User: The target is a plasmid stabilization protein from the Chryseobacterium group.

Target sequence: MTWTNKQIVSLLQDVNKVTLDLKNGKFNQFQRYSKDIRSALIGKKHVRMYFRKENESQIRILLFFDMRQNPEKIIDLLR

Starting minibinder: SREEEIEEYAGLFDDEEIKSLLREALRSSDLRRKGRLMAKIVARQAEVINENAAAGGPFRRTVSEEEAAENFYNLLLLGQQ

Structure prediction before any mutation:
Amino acid sequence: MTWTNKQIVSLLQDVNKVTLDLKNGKFNQFQRYSKDIRSALIGKKHVRMYFRKENESQIRILLFFDMRQNPEKIIDLLR
Amino acid sequence: SREEEIEEYAGLFDDEEIKSLLREALRSSDLRRKGRLMAKIVARQAEVINENAAAGGPFRRTVSEEEAAENFYNLLLLGQQ
Repeated sequence: MTWTNKQIVSLLQDVNKVTLDLKNGKFNQFQRYSKDIRSALIGKKHVRMYFRKENESQIRILLFFDMRQNPEKIIDLLR
Repeated sequence: SREEEIEEYAGLFDDEEIKSLLREALRSSDLRRKGRLMAKIVARQAEVINENAAAGGPFRRTVSEEEAAENFYNLLLLGQQ
């Protein structure tokens, strides 16, 4: 699937919403991957955004994963 | 038209820098350039949220612009496969 302009825009709007939620402390509402890593489905479920809580004031974005890929790749990419 | 569509998409965002970056990204056919521009938009979104959010905590988001650009490039490239 080729990414259309509409899909790109939708993805960026979703990143903005997730970022705002994280800024407001809403980390625990996102799906848990591991102890400190959570994720959100974005881009109409085409992409999963992974992020890690580094400390009480810092979150690091780790990965934007295309859900069409083999999920086993997530283990390697998040290491 | 294509340009009218791009302006409509830019209108979905309030920040002038994000609008400018988005117009460039949507006009480009170069996936590496698109990926870099998308990463810049994400970085700017974080700045704008920090400037405008009423939350007064020390909480902040960090992102490596280079890593995000590579991620977006790979997303776009995979969509071609």

Advisor: All structures and binding effects discussed here are computed predictions, not experimental findings.

User: With the starting binder as the template, judge the F59G/F72Y variant: does predicted binding drop?

Advisor: No, it is predicted to hold steady, and the template stays. In a binder loop, F59 rests against target L22, K23, S57 and I59, whereas glycine makes no lasting contact. In helix 4, Y72 meets target F64 just as F72 does. The contacts don't explain why losing the loop's ring is tolerated.

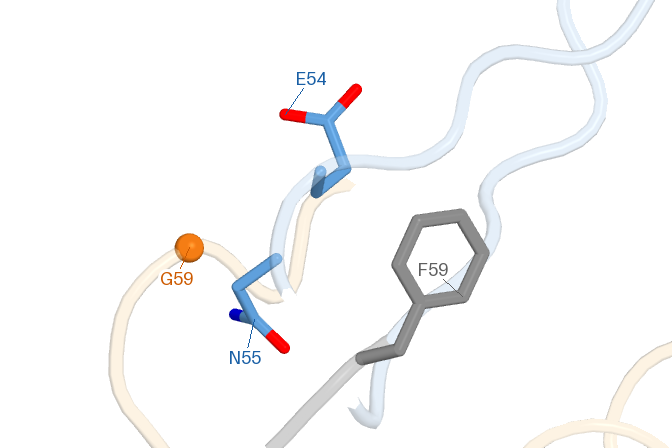
F59G near target E54 and N55, with the old side chain gray, the new orange and target residues blue. In every panel, a dashed line is a polar contact in that particular model; a bond that most other predictions lack is treated as absent in the text.

User: Is the N71V variant predicted to bind less well than the template?

Advisor: No, comparable binding is expected. Binder N71, in helix 4, touches target L63 and F64 and hydrogen-bonds to the F64 backbone. Valine keeps only the F64 packing. New contacts elsewhere, including a hydrogen bond between binder N74 and target R68, may compensate.

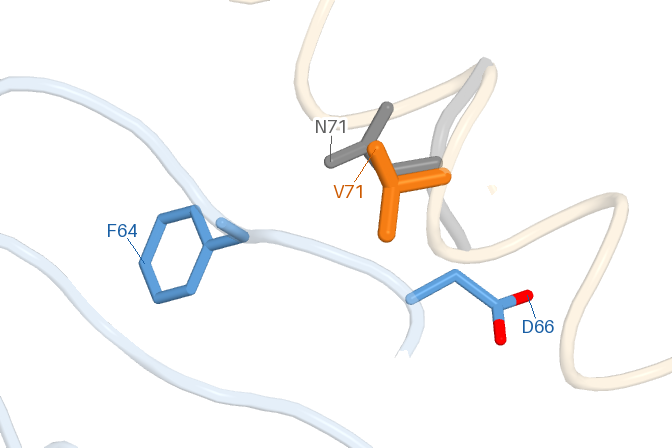
N71V beside target F64 and D66.

User: Does Y9N/L22F favour predicted binding or disfavour it?

Advisor: Neither, the predictions suggest. In binder helix 1, Y9 covers target N5, K6 and V9, while the shorter asparagine reaches only V9. In helix 2, F22 extends leucine's contact with target V9 to I8 and L12, so loss and gain may cancel.

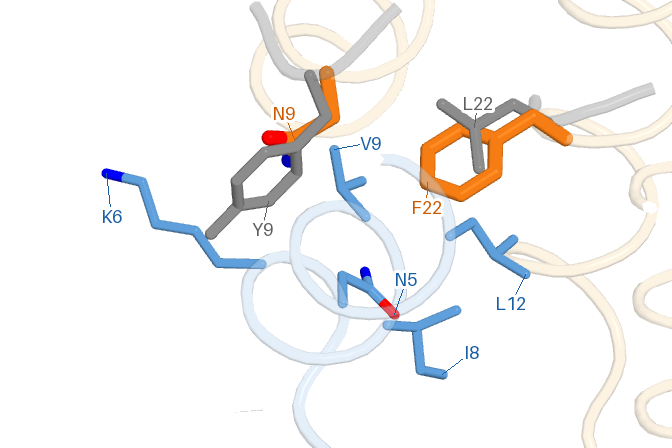
Y9N/L22F with target N5, K6, I8, V9 and L12.

User: Would L22K/L76Y tighten or loosen the modelled grip on the target?

Advisor: Loosen it greatly, by prediction. Binder L22 normally lies against target V9, and L76, in helix 4, against target W3. The variant cannot be placed reliably, so its contacts are unknown. A charge beside valine or a bulky ring beside tryptophan could each be responsible.

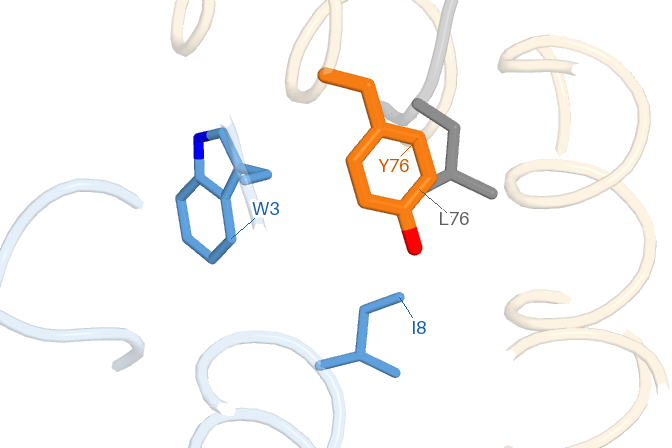
L76Y with target W3 and I8.

User: Judge the N71L variant: does computed binding drop?

Advisor: Yes, it is predicted to drop. Leucine still touches target L63 but gives up both the packing and the backbone hydrogen bond at F64. Since the tolerated valine also lacks that bond, side-chain shape probably matters too.

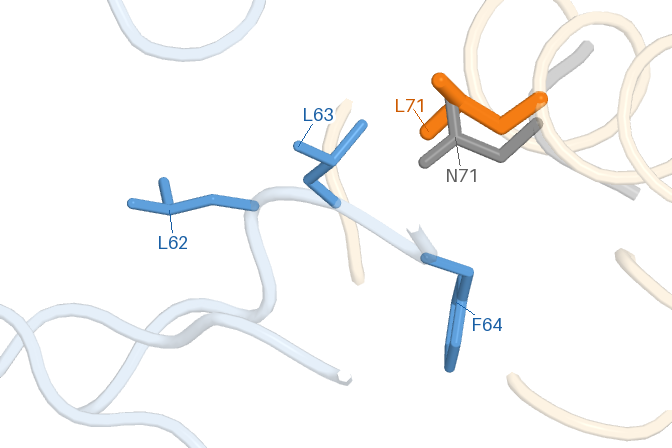
N71L beside target L62, L63 and F64.

User: Would L22D/I49F be expected to bind less well than the template?

Advisor: Yes, much weaker binding is predicted. Aspartate loses leucine's contact with target V9, and binder Y9 and F13 lose contacts on the same target helix. In helix 3, F49 keeps isoleucine's contacts with target T19 and K23 but not L20. Both variants with a charge at binder position 22 fare badly, suggesting a need for a nonpolar residue, though neither isolates that change.

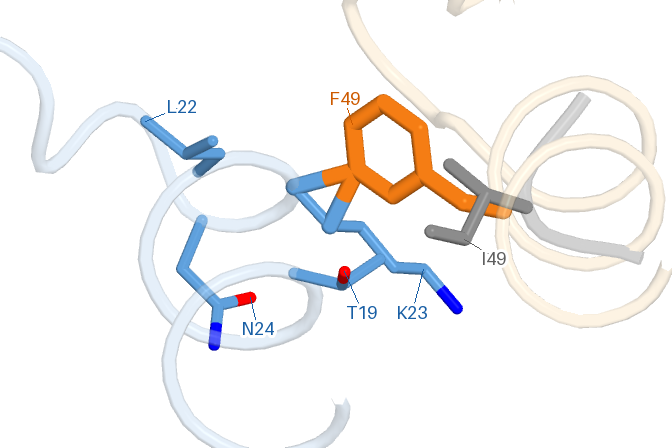
I49F with target T19, L22, K23 and N24.

User: Does E67Y/N71I favour modelled binding or disfavour it?

Advisor: It is predicted to disfavour it. In helix 4, binder E67 forms a salt bridge with target R60, which tyrosine trades for contact with target L77. I71 touches target F64 but cannot hydrogen-bond to it through its side chain. Two polar links vanish together, so the blame cannot be assigned.

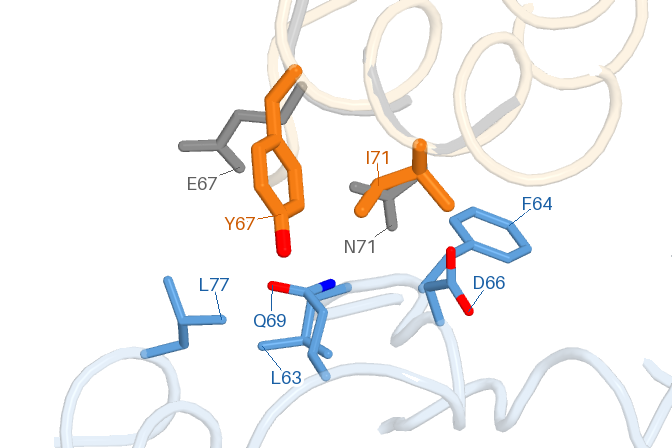
E67Y/N71I with target L63, F64, D66, Q69 and L77.

User: Would I49A/F59Y tighten or loosen the predicted grip?

Advisor: Tighten it, as modelled, and this variant becomes the template. Alanine withdraws from target T19 and L20, keeping K23. Y59 leaves target L22 and K23, retains S57 and I59, and adds G25, E56 and K53, with a hydrogen bond to K53. The smaller residue at 49 may let the loop settle differently, but neither change is seen alone.

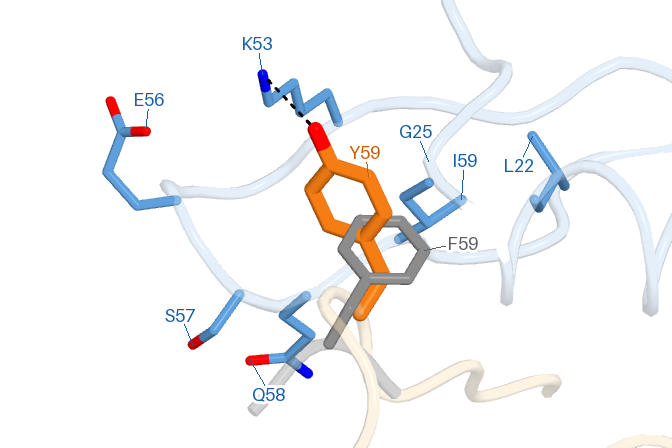
F59Y among target L22, G25, K53 and E56 through I59.

User: Judge N71I on this template: does modelled binding drop?

Advisor: Yes, it drops sharply in the prediction. Isoleucine stays against target F64 but loses the hydrogen bond to its backbone. The binder shifts, and its Y59 loses target G25 and the bond to K53. A poor fit in helix 4 seems to disturb the loop as well.

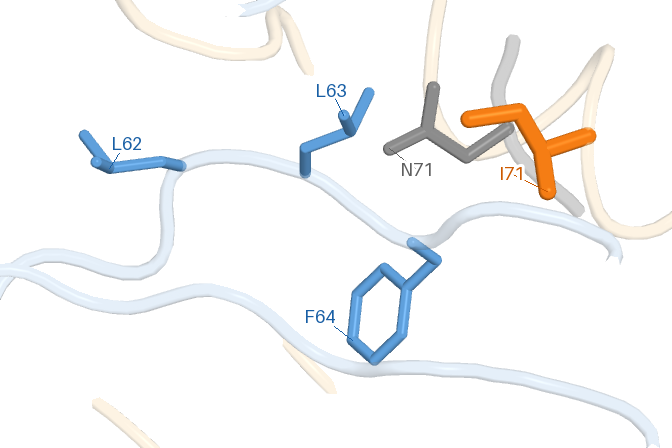
N71I beside target L62, L63 and F64.

User: Is P58M/G79N expected to bind less well than the template?

Advisor: Yes, weaker binding is predicted. Binder loop residue P58 grazes target K23, G25, E56 and S57, while methionine finds no stable partner. At the end of helix 4, G79 makes backbone hydrogen bonds with target T2; asparagine instead touches target W3 and bonds to R68. Proline and glycine may each support a useful backbone shape.

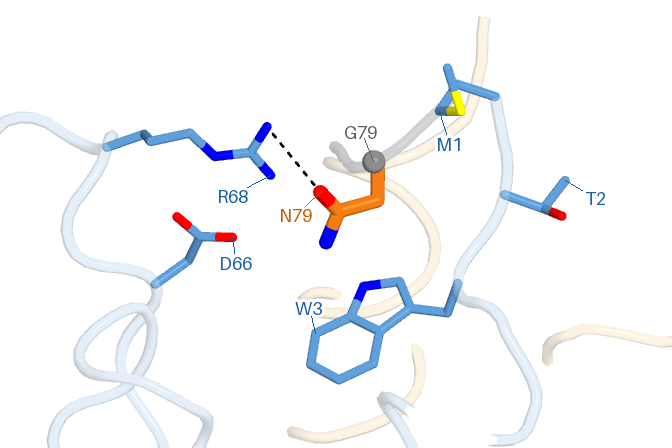
G79N with target M1, T2, W3, D66 and R68.

User: Does K34Y favour computed binding or disfavour it?

Advisor: It strongly disfavours predicted binding. Binder K34, in helix 3, only brushes target N5 and I8. Tyrosine presses on I8, but the binder shifts: its L22 and L26 lose target V9, and its V42 loses target V15. The ring may act as a wedge, costing more than the new contacts repay.

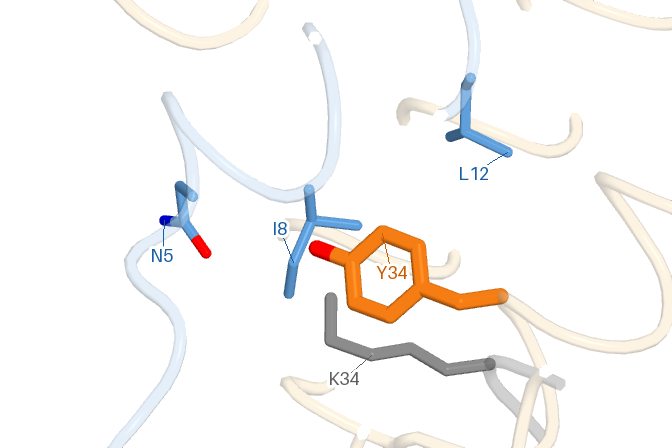
K34Y near target N5, I8 and L12.

User: Would T62S tighten or loosen the modelled grip?

Advisor: Neither is expected. With either residue, this position in the binder's strand pairs with target I59 and I61 through backbone hydrogen bonds, which apparently have no need of threonine's methyl group.

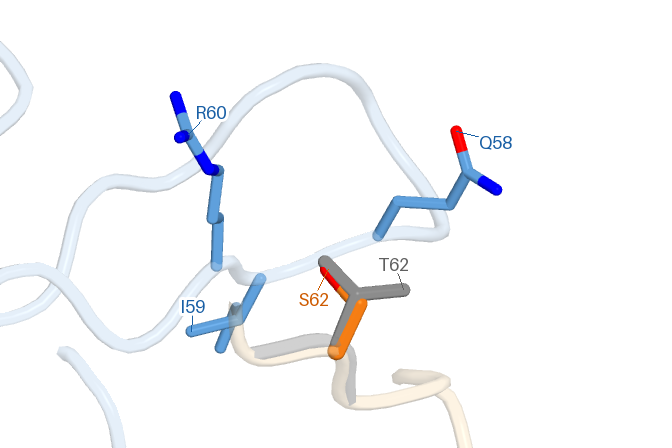
T62S alongside target Q58, I59 and R60.

User: Judge the L12M/F72W variant: does predicted binding drop?

Advisor: Yes, computed binding drops. Binder position 12, in helix 1, skims target V9 and Q13 either way. W72 keeps target F64 and adds L11, but binder Y59 loses target G25 and its bond to K53. The larger ring may alter how the binder sits.

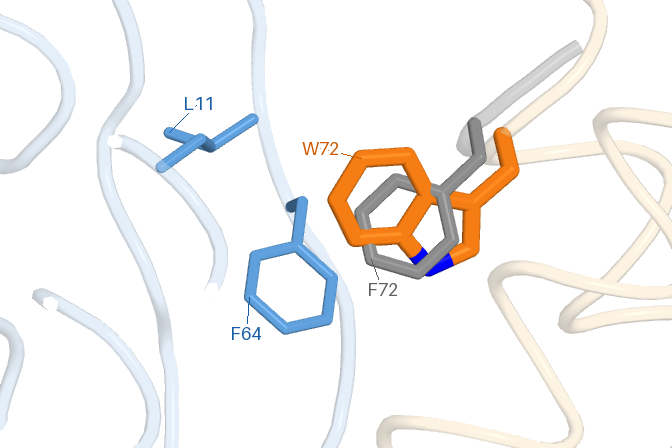
F72W against target L11 and F64.

User: Would L12M alone be expected to bind less well than the template?

Advisor: No, comparable binding is predicted. Methionine, like leucine, makes only glancing contact with target V9 and Q13. That points to F72W as the likely cause of the preceding loss.

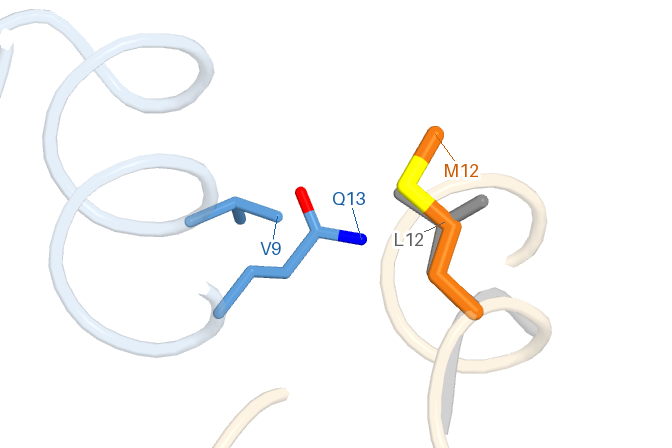
L12M near target V9 and Q13.

User: Does N71I/L75M favour predicted binding or disfavour it?

Advisor: It disfavours it heavily, as modelled. In helix 4, M75 keeps leucine's packing with target V47 and D66 and adds packing with W3, but loses a backbone hydrogen bond to R68. I71 again lacks the bond to target F64, and the binder shifts. N71I alone does similar harm, so methionine need not be at fault.

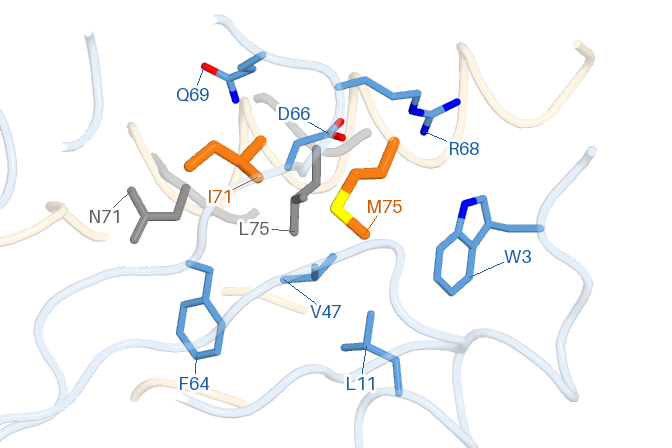
N71I/L75M with target W3, L11, V47, F64, D66, R68 and Q69.

User: Would L75I tighten or loosen the modelled grip?

Advisor: It is predicted to tighten it, and L75I joins the template. Isoleucine keeps target V47 and D66 and adds packing against W3 and F64, although the backbone hydrogen bonds to W3 and R68 go. Binder N74 also gains a hydrogen bond to target Q69. Branching closer to the backbone seems to suit this largely nonpolar patch.

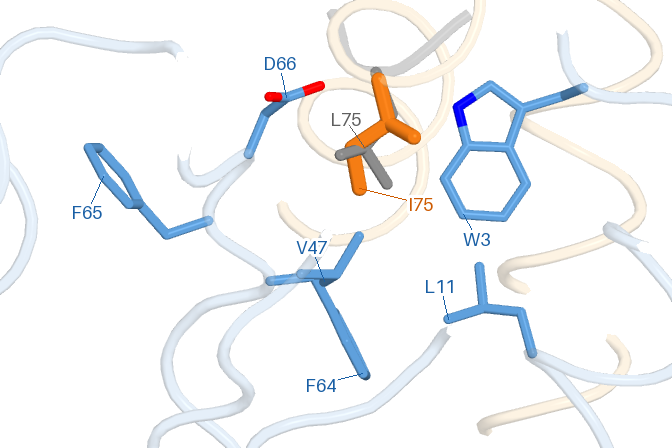
L75I among target W3, L11, V47, F64, F65 and D66.

User: Judge the Y59V variant: does computed binding drop?

Advisor: No, it holds steady in the prediction. Valine retains target S57 and I59 while giving up G25, E56 and K53, hydrogen bond included. Neither tyrosine's ring nor its hydroxyl appears essential.

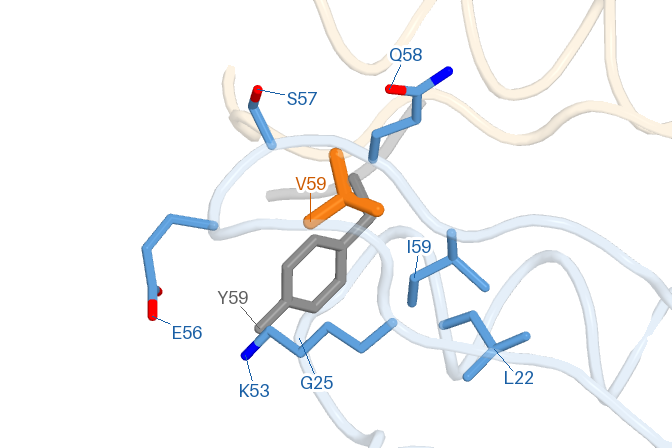
Y59V with target L22, G25, K53 and E56 through I59.

User: Is Y59F/R61V expected to bind less well than the template?

Advisor: No, better binding is predicted, and both changes enter the template. F59 loses the hydrogen bond to target K53 but keeps tyrosine's packing, adds Q58 and bonds through its backbone to K23. In the binder's strand, V61 keeps arginine's contacts with target T19 and K23 and adds L22 and I61. Placing a compact nonpolar group there, and removing a positive charge near a lysine, plausibly helps, though the two changes are not separated.

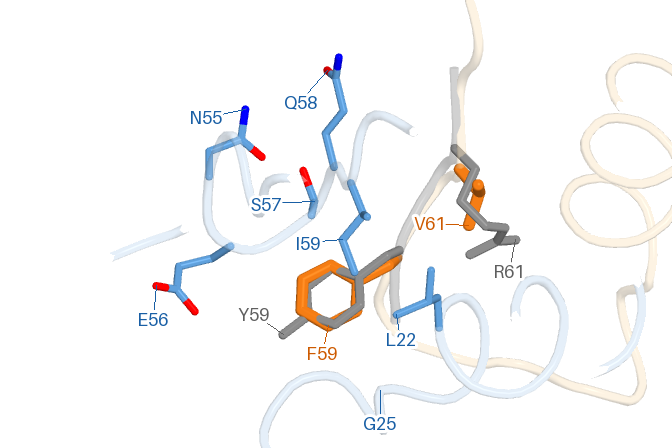
Y59F/R61V with target L22, G25 and N55 through I59.

User: Does N71Q favour modelled binding or disfavour it?

Advisor: Neither, it seems from the prediction, so N71 stays. Glutamine preserves the hydrogen bond to the target F64 backbone, adds one to L62, and leans on L63 instead of F64. The longer amide appears to do the same job.

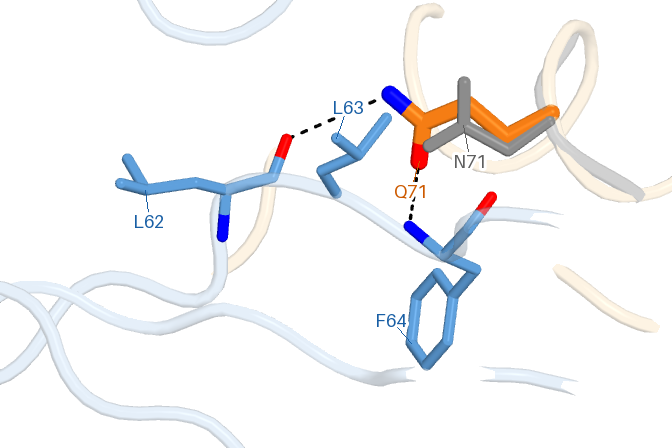
N71Q beside target L62, L63 and F64.

User: Which design is best overall?

Advisor: The I49A/R61V/L75I variant, with position 59 back at its starting phenylalanine. It is predicted to bind far better than the start, and its interface is modelled with confidence.

Its sequence: SREEEIEEYAGLFDDEEIKSLLREALRSSDLRRKGRLMAKIVARQAEVANENAAAGGPFRVTVSEEEAAENFYNILLLGQQ

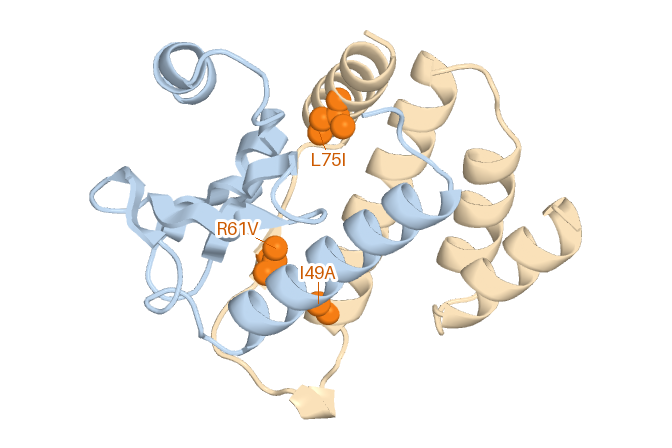
The final complex, with the target pale blue, the binder pale orange and the I49A/R61V/L75I side chains as orange spheres.

User: What does this target want from a binder?

Advisor: Along the target helix bearing I8, V9, L12 and V15, the predictions favour a largely nonpolar face, supplied by binder Y9, F13, L22, L26, M38, I41 and V42. They argue against tyrosine at 34 and, less certainly, a charge at 22.

At target S57 through I61, they favour backbone pairing with binder residues 60 to 62. The best combination has a small alanine at 49, phenylalanine at 59 and a compact nonpolar valine at 61, although these come from paired changes and 59 tolerates smaller residues.

Around target W3, V47 and F64, they favour isoleucine at binder position 75, supported by F72 and L76, and an amide at 71 that bonds to the target backbone. Valine is tolerated at 71 in the starting binder, but leucine and isoleucine are best avoided, as is probably tryptophan at 72. Keeping binder P58 and G79 is the safer choice. Throughout, an added local contact does not improve predicted binding when it unseats the rest of the interface.